# Designing a nanobody against a rhodanese-like domain

The target is a rhodanese-like domain-containing protein from Verrucomicrobiales.

Target sequence: MKIIALLLSPLLVTLPVKAEPGKTKTGAIVHLNAREAAQLLIDKDEKKRPLIIDIRTSAEFREGHLEGARQIDFLEDDFSAKIRKLDRTRAYLIHCRSGGRSSHSLALWKKLGFKKVYHLDGGILAWEKARQPVIISKPR

Starting nanobody, numbered sequentially like the target: EVQLVESGGGLVQTGDSLRLSCAASGSTSDFYLYAWFRQAPGKQRELVARVFSETFTKYADFAKVRFTISRDTAKQTVYLQMSSLRPEDTAVYYCAVYEDFRKYWGQGTQVTVSS

Co-folded model of the target and the binder:
């Protein structure tokens, strides 16, 4: 059965890595790959689902973003002020394009005492490479 | 403490070019964002351009075509190449750098464009 062989081949090659996010003394920061982030975002327990913070520019956000993401531009003067206003007891998933900007931001999230921050390693590029969905916010 | 020294300002004529420089010192070196702002007489200080990397820049609308921001991370220096200058570009130009999410300002350099 040709269909059965197709299904078995990709799954066997992509066996999950047994990395345990959050066990390494990184404090409140937990690093996730795209597959782990996608699973977390659809957890049956709605309270486990983090709020998504996309720290890219507005232009990047308009071209495509994760569903439900809130955009807070890392490059704007008011970035740290906006992060300070967030509910620090909530869980957040943060990302940028490739992980560079979001990695630089981690010191701020730690300094402000956020309870749980997930970092999407490789950003939206890794998310798209893993064939996870993006949406385009239509202008009004 | 962080110190910023702007240079390259001066009096020029309409259509001329200038290159502004800003050297940062007195820090442990982790500036992640560089910017240029300007303030014309009687106006609020406004963004001209900012850069995180060569790929991630932002320009004000008036600057998008005529101005280019760049940086040299090894020298902790940011540049603003200004071309086709106009009298409305007359302002004090300030550099800003960001370290540990704090913004530091230079003292400013005057650019005056005569008609």
């Amino acid at each position: 059965m040709k269909i059965i062989a197709l299904l078995l081949s990709p799954l066997l090659v992509t066996l999950p890595v047994k990395a345990e996010p959050g066990k390494t003394k990184t404090g409140a920061i937990v690093h996730l790959n795209a597959r782990e982030a996608a699973q977390l975002l659809i957890d049956k327990d709605e309270k486990k689902r983090p709020l998504i913070i996309d720290i890219r520019t507005s232009a990047e956000f308009r071209e495509g973003h994760l569903e439900g993401a809130r955009q807070i531009d890392f490059l704007e003067d008011d970035f740290s002020a906006k992060i300070r206003k967030l509910d620090r007891t909530r869980a957040y998933l943060i990302h940028c394009r490739s992980g560079g900007r979001s990695s630089h931001s981690l010191a701020l999230w730690k300094k402000l005492g956020f309870k749980k921050v997930y970092h999407l390693d490789g950003g939206i590029l890794a998310w798209e490479k893993a064939r996870q969905p993006v949406i385009i916010s239509k202008p009004r | 403490e962080v110190q910023l020294v702007e240079s390259g300002g001066g009096l020029v004529q309409t259509g001329d070019s200038l290159r502004l420089s800003c050297a940062a010192s007195g820090s442990t070196s982790d500036f992640y964002l560089y910017a240029w702002f300007r303030q014309a007489p009687g106006k609020q200080r406004e963004l001209v351009a900012r850069v995180f990397s060569e790929t991630f820049t932002k320009y004000a609308d008036f600057a998008k075509v005529r101005f280019t921001i760049s940086r040299d991370t090894a020298k902790q220096t940011v540049y603003l190449q200004m071309s086709s200058l106009r009298p409305e570009d007359t302002a004090v130009y300030y550099c800003a750098v960001y370290e540990d999410f704090r913004k530091y300002w230079g003292q400013g350099t005057q650019v005056t464009v005569s008609s």

All structures and binding outcomes here are computed predictions, not measurements.

## The CDR2 and CDR3 contacts

Round 1 substitutes F52R, F56M and D100R in the binder, and the modelled interaction gets weaker. In the starting design, Phe52 rests against target Phe74, Leu75, Arg101 and His104, Phe56 lies against target Arg97 and Arg101, and Asp100 forms a salt bridge with target Lys111. The variant has no reliable pose. Losing two rings and placing arginines near positive target residues may both hurt.

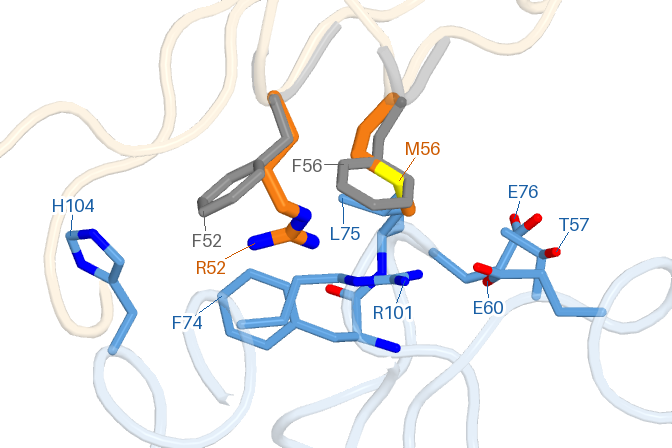
F52R and F56M, laid onto the earlier pose near target Phe74, Leu75 and Arg101, with old side chains gray, new ones orange and target residues blue. Here and below, any dashes link polar atoms that lie close in one sampled model; only those that persist from model to model count as bonds in the text.

Round 2 combines F52I, F56Y, K58R and K103R, and scores below the starting design. Binder Lys58 and Lys103 pair with target Glu76 and Asp77, respectively, and arginine preserves their charge. Losing the ring at 52 is a plausible cause, but the placement is too uncertain to tell.

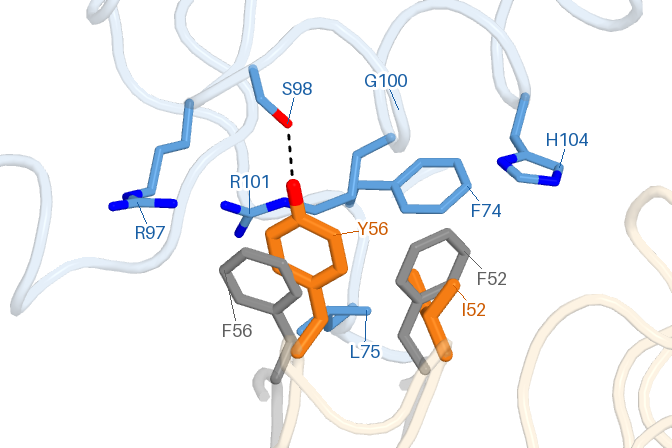
F52I and F56Y near target Phe74, Leu75, Arg97 and Arg101.

With F52Y, Y98R, D100S and F101Y in round 3, the modelled interaction gets stronger. Binder Tyr52 keeps the old packing and adds hydrogen bonds to target His104 and the backbone of target Arg101. In CDR3, Arg98 trades tyrosine's bond to target Asp77 for bonds to the backbone of target Phe74 and Glu76. Ser100 gives up the salt bridge and bonds to the target's Leu108 backbone.

Binder Tyr101 lies against target Leu108 and Lys111, leaving Phe74, Phe79 and Ser105, while binder Arg102 no longer sits near the like charge of Lys111. The added hydrogen bonds probably help, though no substitution can claim the gain alone. This variant becomes the current lead.

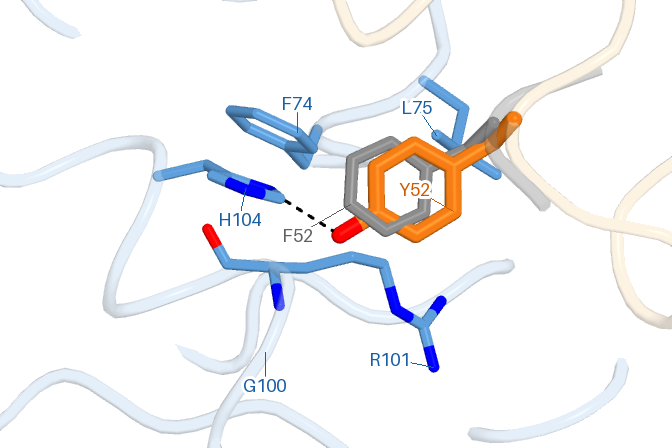
F52Y beside target Phe74, Leu75, Arg101 and His104.

Round 4 makes F56Y alone, and it scores above the current lead. Binder Phe56 now touches target Glu60, Leu75 and Arg101. Tyrosine retains all three contacts and hydrogen-bonds to Glu60 and Arg101, so its hydroxyl appears to satisfy polar groups that phenylalanine could only lie against. Tyr56 is carried forward.

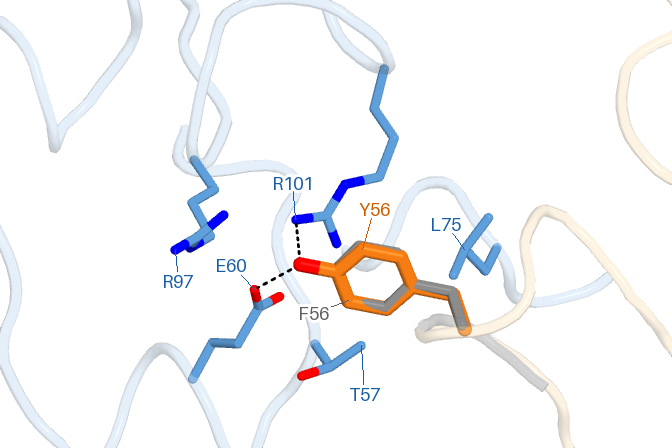
F56Y beside target Glu60, Leu75 and Arg101.

## The surface around target Leu75

In round 5, Y32H, R50K, Y52D and S100T make the modelled interaction much weaker. In the current lead, CDR1's Tyr32 rests on target Phe74 and His104, and Ser100 touches target Ala107. CDR2's Arg50 lies against target Leu75, bonds to its backbone and pairs with target Glu76. No dependable pose emerges for the variant. Lysine may not reproduce arginine's bonding geometry, and aspartate cannot cover the surface that Tyr52 does.

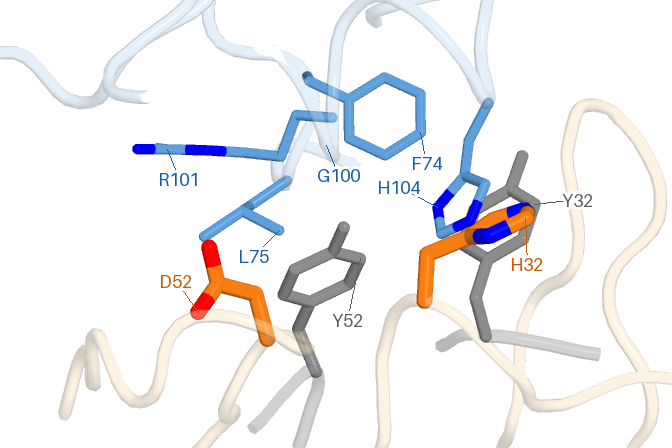
Y52D and Y32H near target Phe74, Leu75, Arg101 and His104.

Round 6, with R50N, Y52D, S100T and K103R, scores far below the current lead. Binder Asn50 lacks the charge to pair with target Glu76, and the ring at 52 is again missing. These are likely costs, although the model cannot place the variant with confidence.

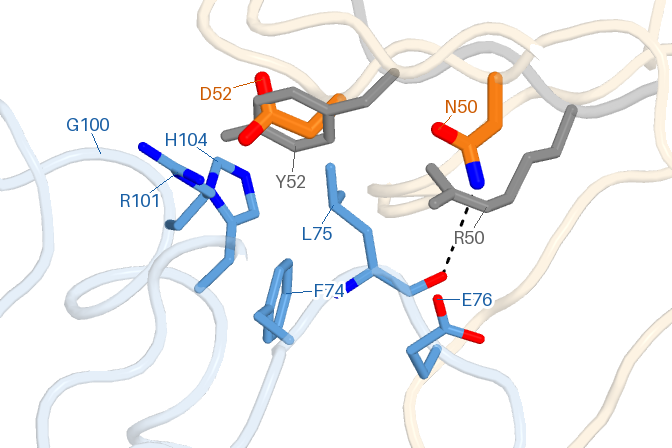
Y52D and R50N near target Leu75, Glu76, Arg101 and His104.

Y32V, R50A, Y52F and S100A follow in round 7, and the modelled interaction is far weaker. Each removes a polar group from the binder, including the Tyr52 hydroxyl that bonds to target Arg101 and His104. Keeping the ring at 52 is not enough to give this combination a trustworthy pose.

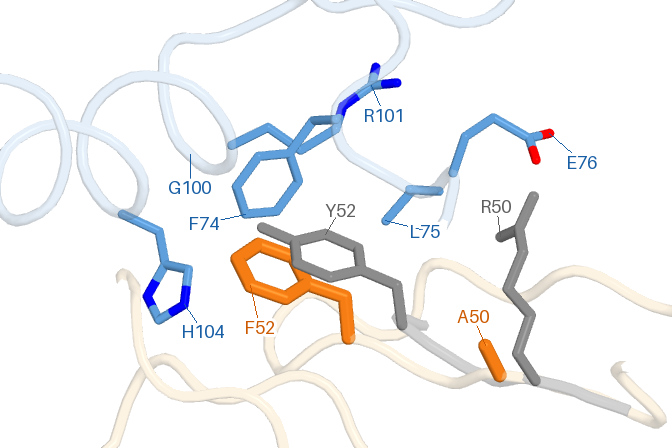
Y52F and R50A near target Leu75, Glu76, Arg101 and His104.

Round 8 introduces Y32P, Y56E, S100N and Y101G, scoring far below the current lead. Three binder tyrosines disappear, including Tyr101, which covers target Ala107, Leu108 and Lys111. The pose is unresolved, but lost packing is a reasonable explanation, and glutamate at 56 might also repel target Glu60.

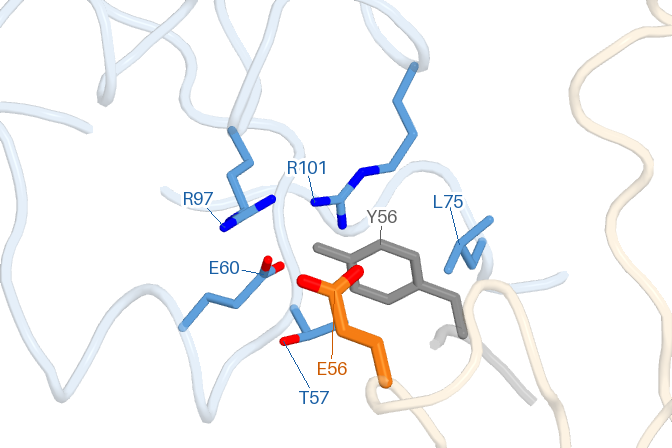
Y56E near target Glu60, Leu75, Arg97 and Arg101.

The modelled interaction weakens sharply with L33R, Y56V and S100N in round 9. Binder Leu33 makes a hydrophobic contact with target Leu75, a poor partner for a charged side chain. Valine at 56 cannot supply tyrosine's hydrogen bonds. Both explanations are inferences, since the variant has no settled pose.

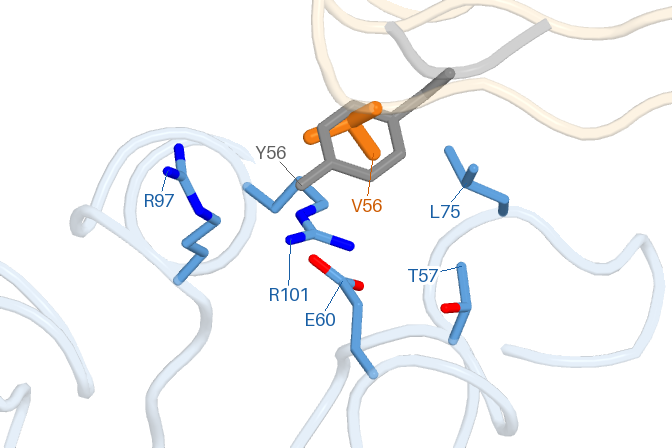
Y56V near target Glu60, Leu75 and Arg101.

Round 10 tests Y32N, Y52T and R98Y, which together score far below the current lead. The binder loses both rings that touch target His104, along with the arginine that bonds to the backbone of target Phe74 and Glu76. Its placement is uncertain, and the losses cannot be separated.

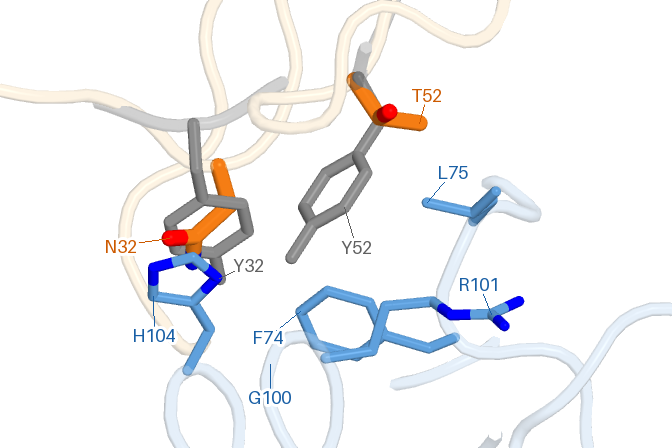
Y52T and Y32N, laid onto the earlier pose near target Phe74, Arg101 and His104.

Round 11 makes only R50A, and the modelled interaction gets much weaker. Alanine can form neither the bond to the target's Leu75 backbone nor the salt bridge to target Glu76, and no convincing pose remains. Binder Arg50 therefore appears to be an anchor. Its loss could by itself explain round 7, and may contribute to rounds 5 and 6.

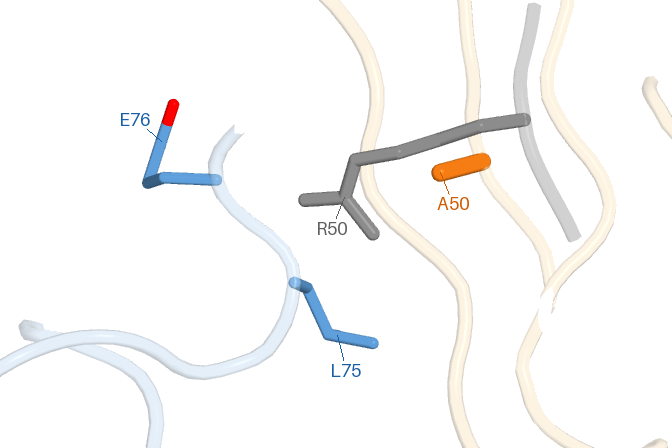
R50A beside target Leu75 and Glu76.

In round 12, L33M, Y52F, Y56D and R98F score far below the current lead. Binder position 33 stays hydrophobic, but the side chains at 52 and 98 can no longer hydrogen-bond, and Asp56 puts a negative charge where target Glu60 was a partner. With no reliable pose, any of these could be responsible.

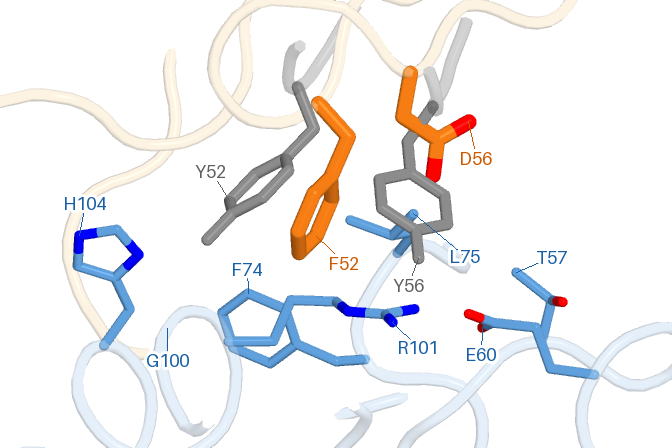
Y52F and Y56D, laid onto the earlier pose near target Glu60, Leu75, Arg101 and His104.

## The loop edges and the centre of the interface

Round 13 makes T28P and D30T in CDR1 and T55S in CDR2, and the modelled interaction gets stronger. None of these binder positions touches the target consistently, before or after, so contacts do not explain the result. Proline might stiffen CDR1. All three substitutions join the current lead.

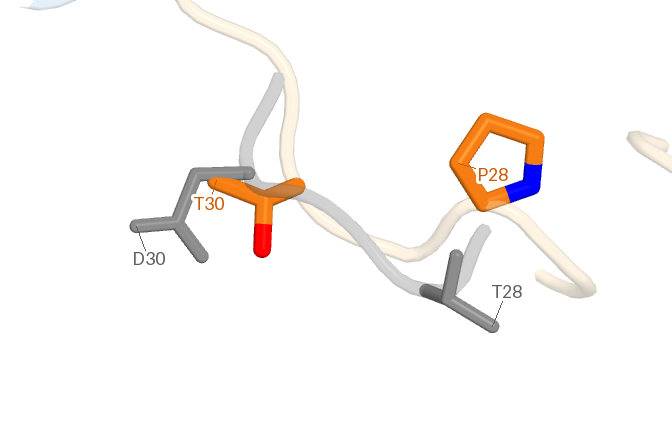
T28P and D30T, with no target residue near enough to be drawn.

L33I, T57I, E99G and K103R, in round 14, score above the current lead. Binder Ile33 keeps the contact with target Leu75, Gly99 just grazes target Phe74, and position 57 stays clear of the target. Arg103 preserves the salt bridge to target Asp77 and also lies against it, while binder Ser100 loses bonds to the backbone of target Ser105 and Leu108.

The extra packing, or the removal of a glutamate facing a partly acidic site, may explain the gain. All four are kept, including K103R, which also appears in the lower-scoring variants of rounds 2 and 6.

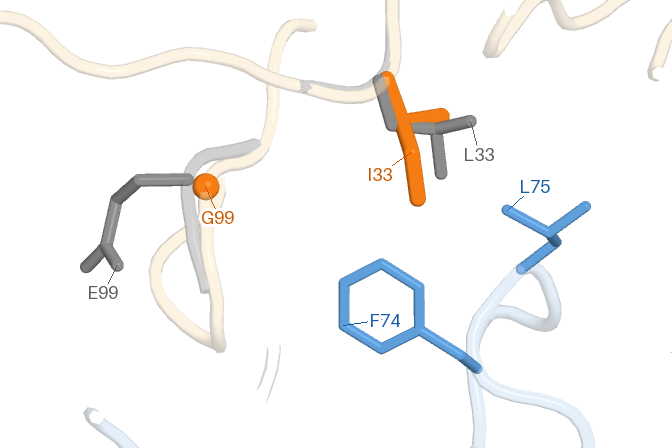
L33I and E99G near target Phe74 and Leu75.

Round 15 substitutes Y52E, Y56E and R103F, and the modelled interaction gets far weaker. The binder shifts. Its Glu56 pairs with target Arg97 and bonds to target Ser98, but Glu52 scarcely reaches target Arg101, and Phe103 leaves target Asp77 for Leu75. Binder Arg50 and Lys58 both lose target Glu76, and Arg50 gives up its backbone bond and ends up near the like charge of target Arg101. One new salt bridge appears to be poor compensation for the disrupted network.

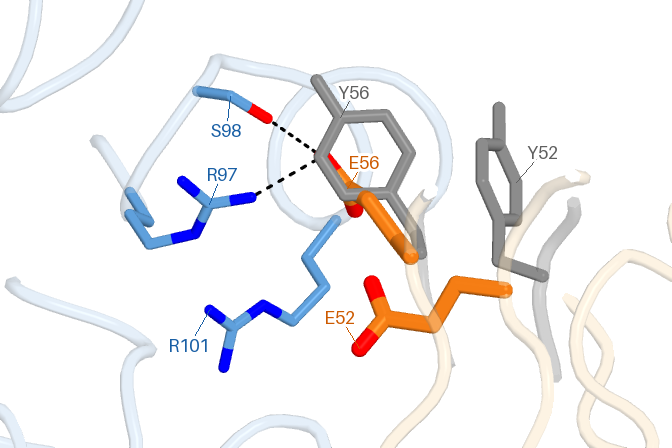
Y56E and Y52E near target Arg97, Ser98 and Arg101, with the old binder laid onto the new pose.

## What the target wants from a binder

The best design is that of round 14, which accumulates the substitutions of rounds 3, 4, 13 and 14. It scores far above the start and has a confidently predicted interface.

Final sequence: EVQLVESGGGLVQTGDSLRLSCAASGSPSTFYIYAWFRQAPGKQRELVARVYSESYIKYADFAKVRFTISRDTAKQTVYLQMSSLRPEDTAVYYCAVRGSYRRYWGQGTQVTVSS

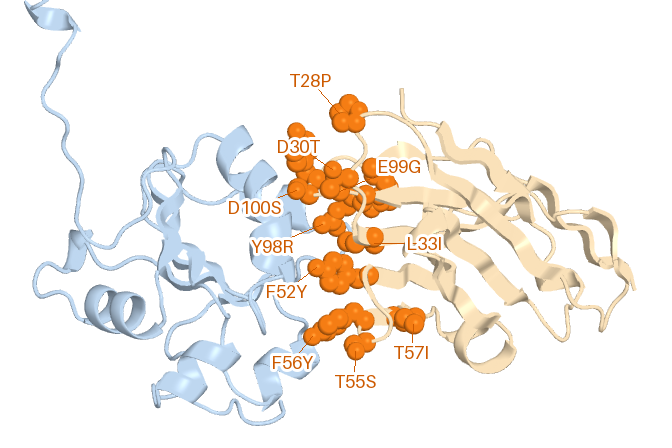
The final complex, with the target pale blue, the binder pale orange and side chains that differ from the start as orange spheres.

The predictions favor positive binder side chains along the target's Phe74–Asp77 loop. Arg50 and Lys58 pair with Glu76, Arg103 pairs with Asp77, and Arg98 bonds to the loop's backbone.

They also favor tyrosines at binder positions 52 and 56, whose rings cover target Leu75 and Arg101 while their hydroxyls bond to target His104, Glu60 and Arg101. Binder Tyr32 on target His104, an aliphatic residue at 33 on target Leu75, and a small polar Ser100 and aromatic Tyr101 along the target's His104–Lys111 helix complete the interface. Only Arg50 and Tyr56 are supported by single substitutions, and the other preferences rest on combinations and modelled contacts.

The predictions argue against shortening binder Arg50 and against replacing the rings at 52 and 56 with small, aliphatic or charged side chains, even acidic ones that might seem suited to the target's nearby arginines.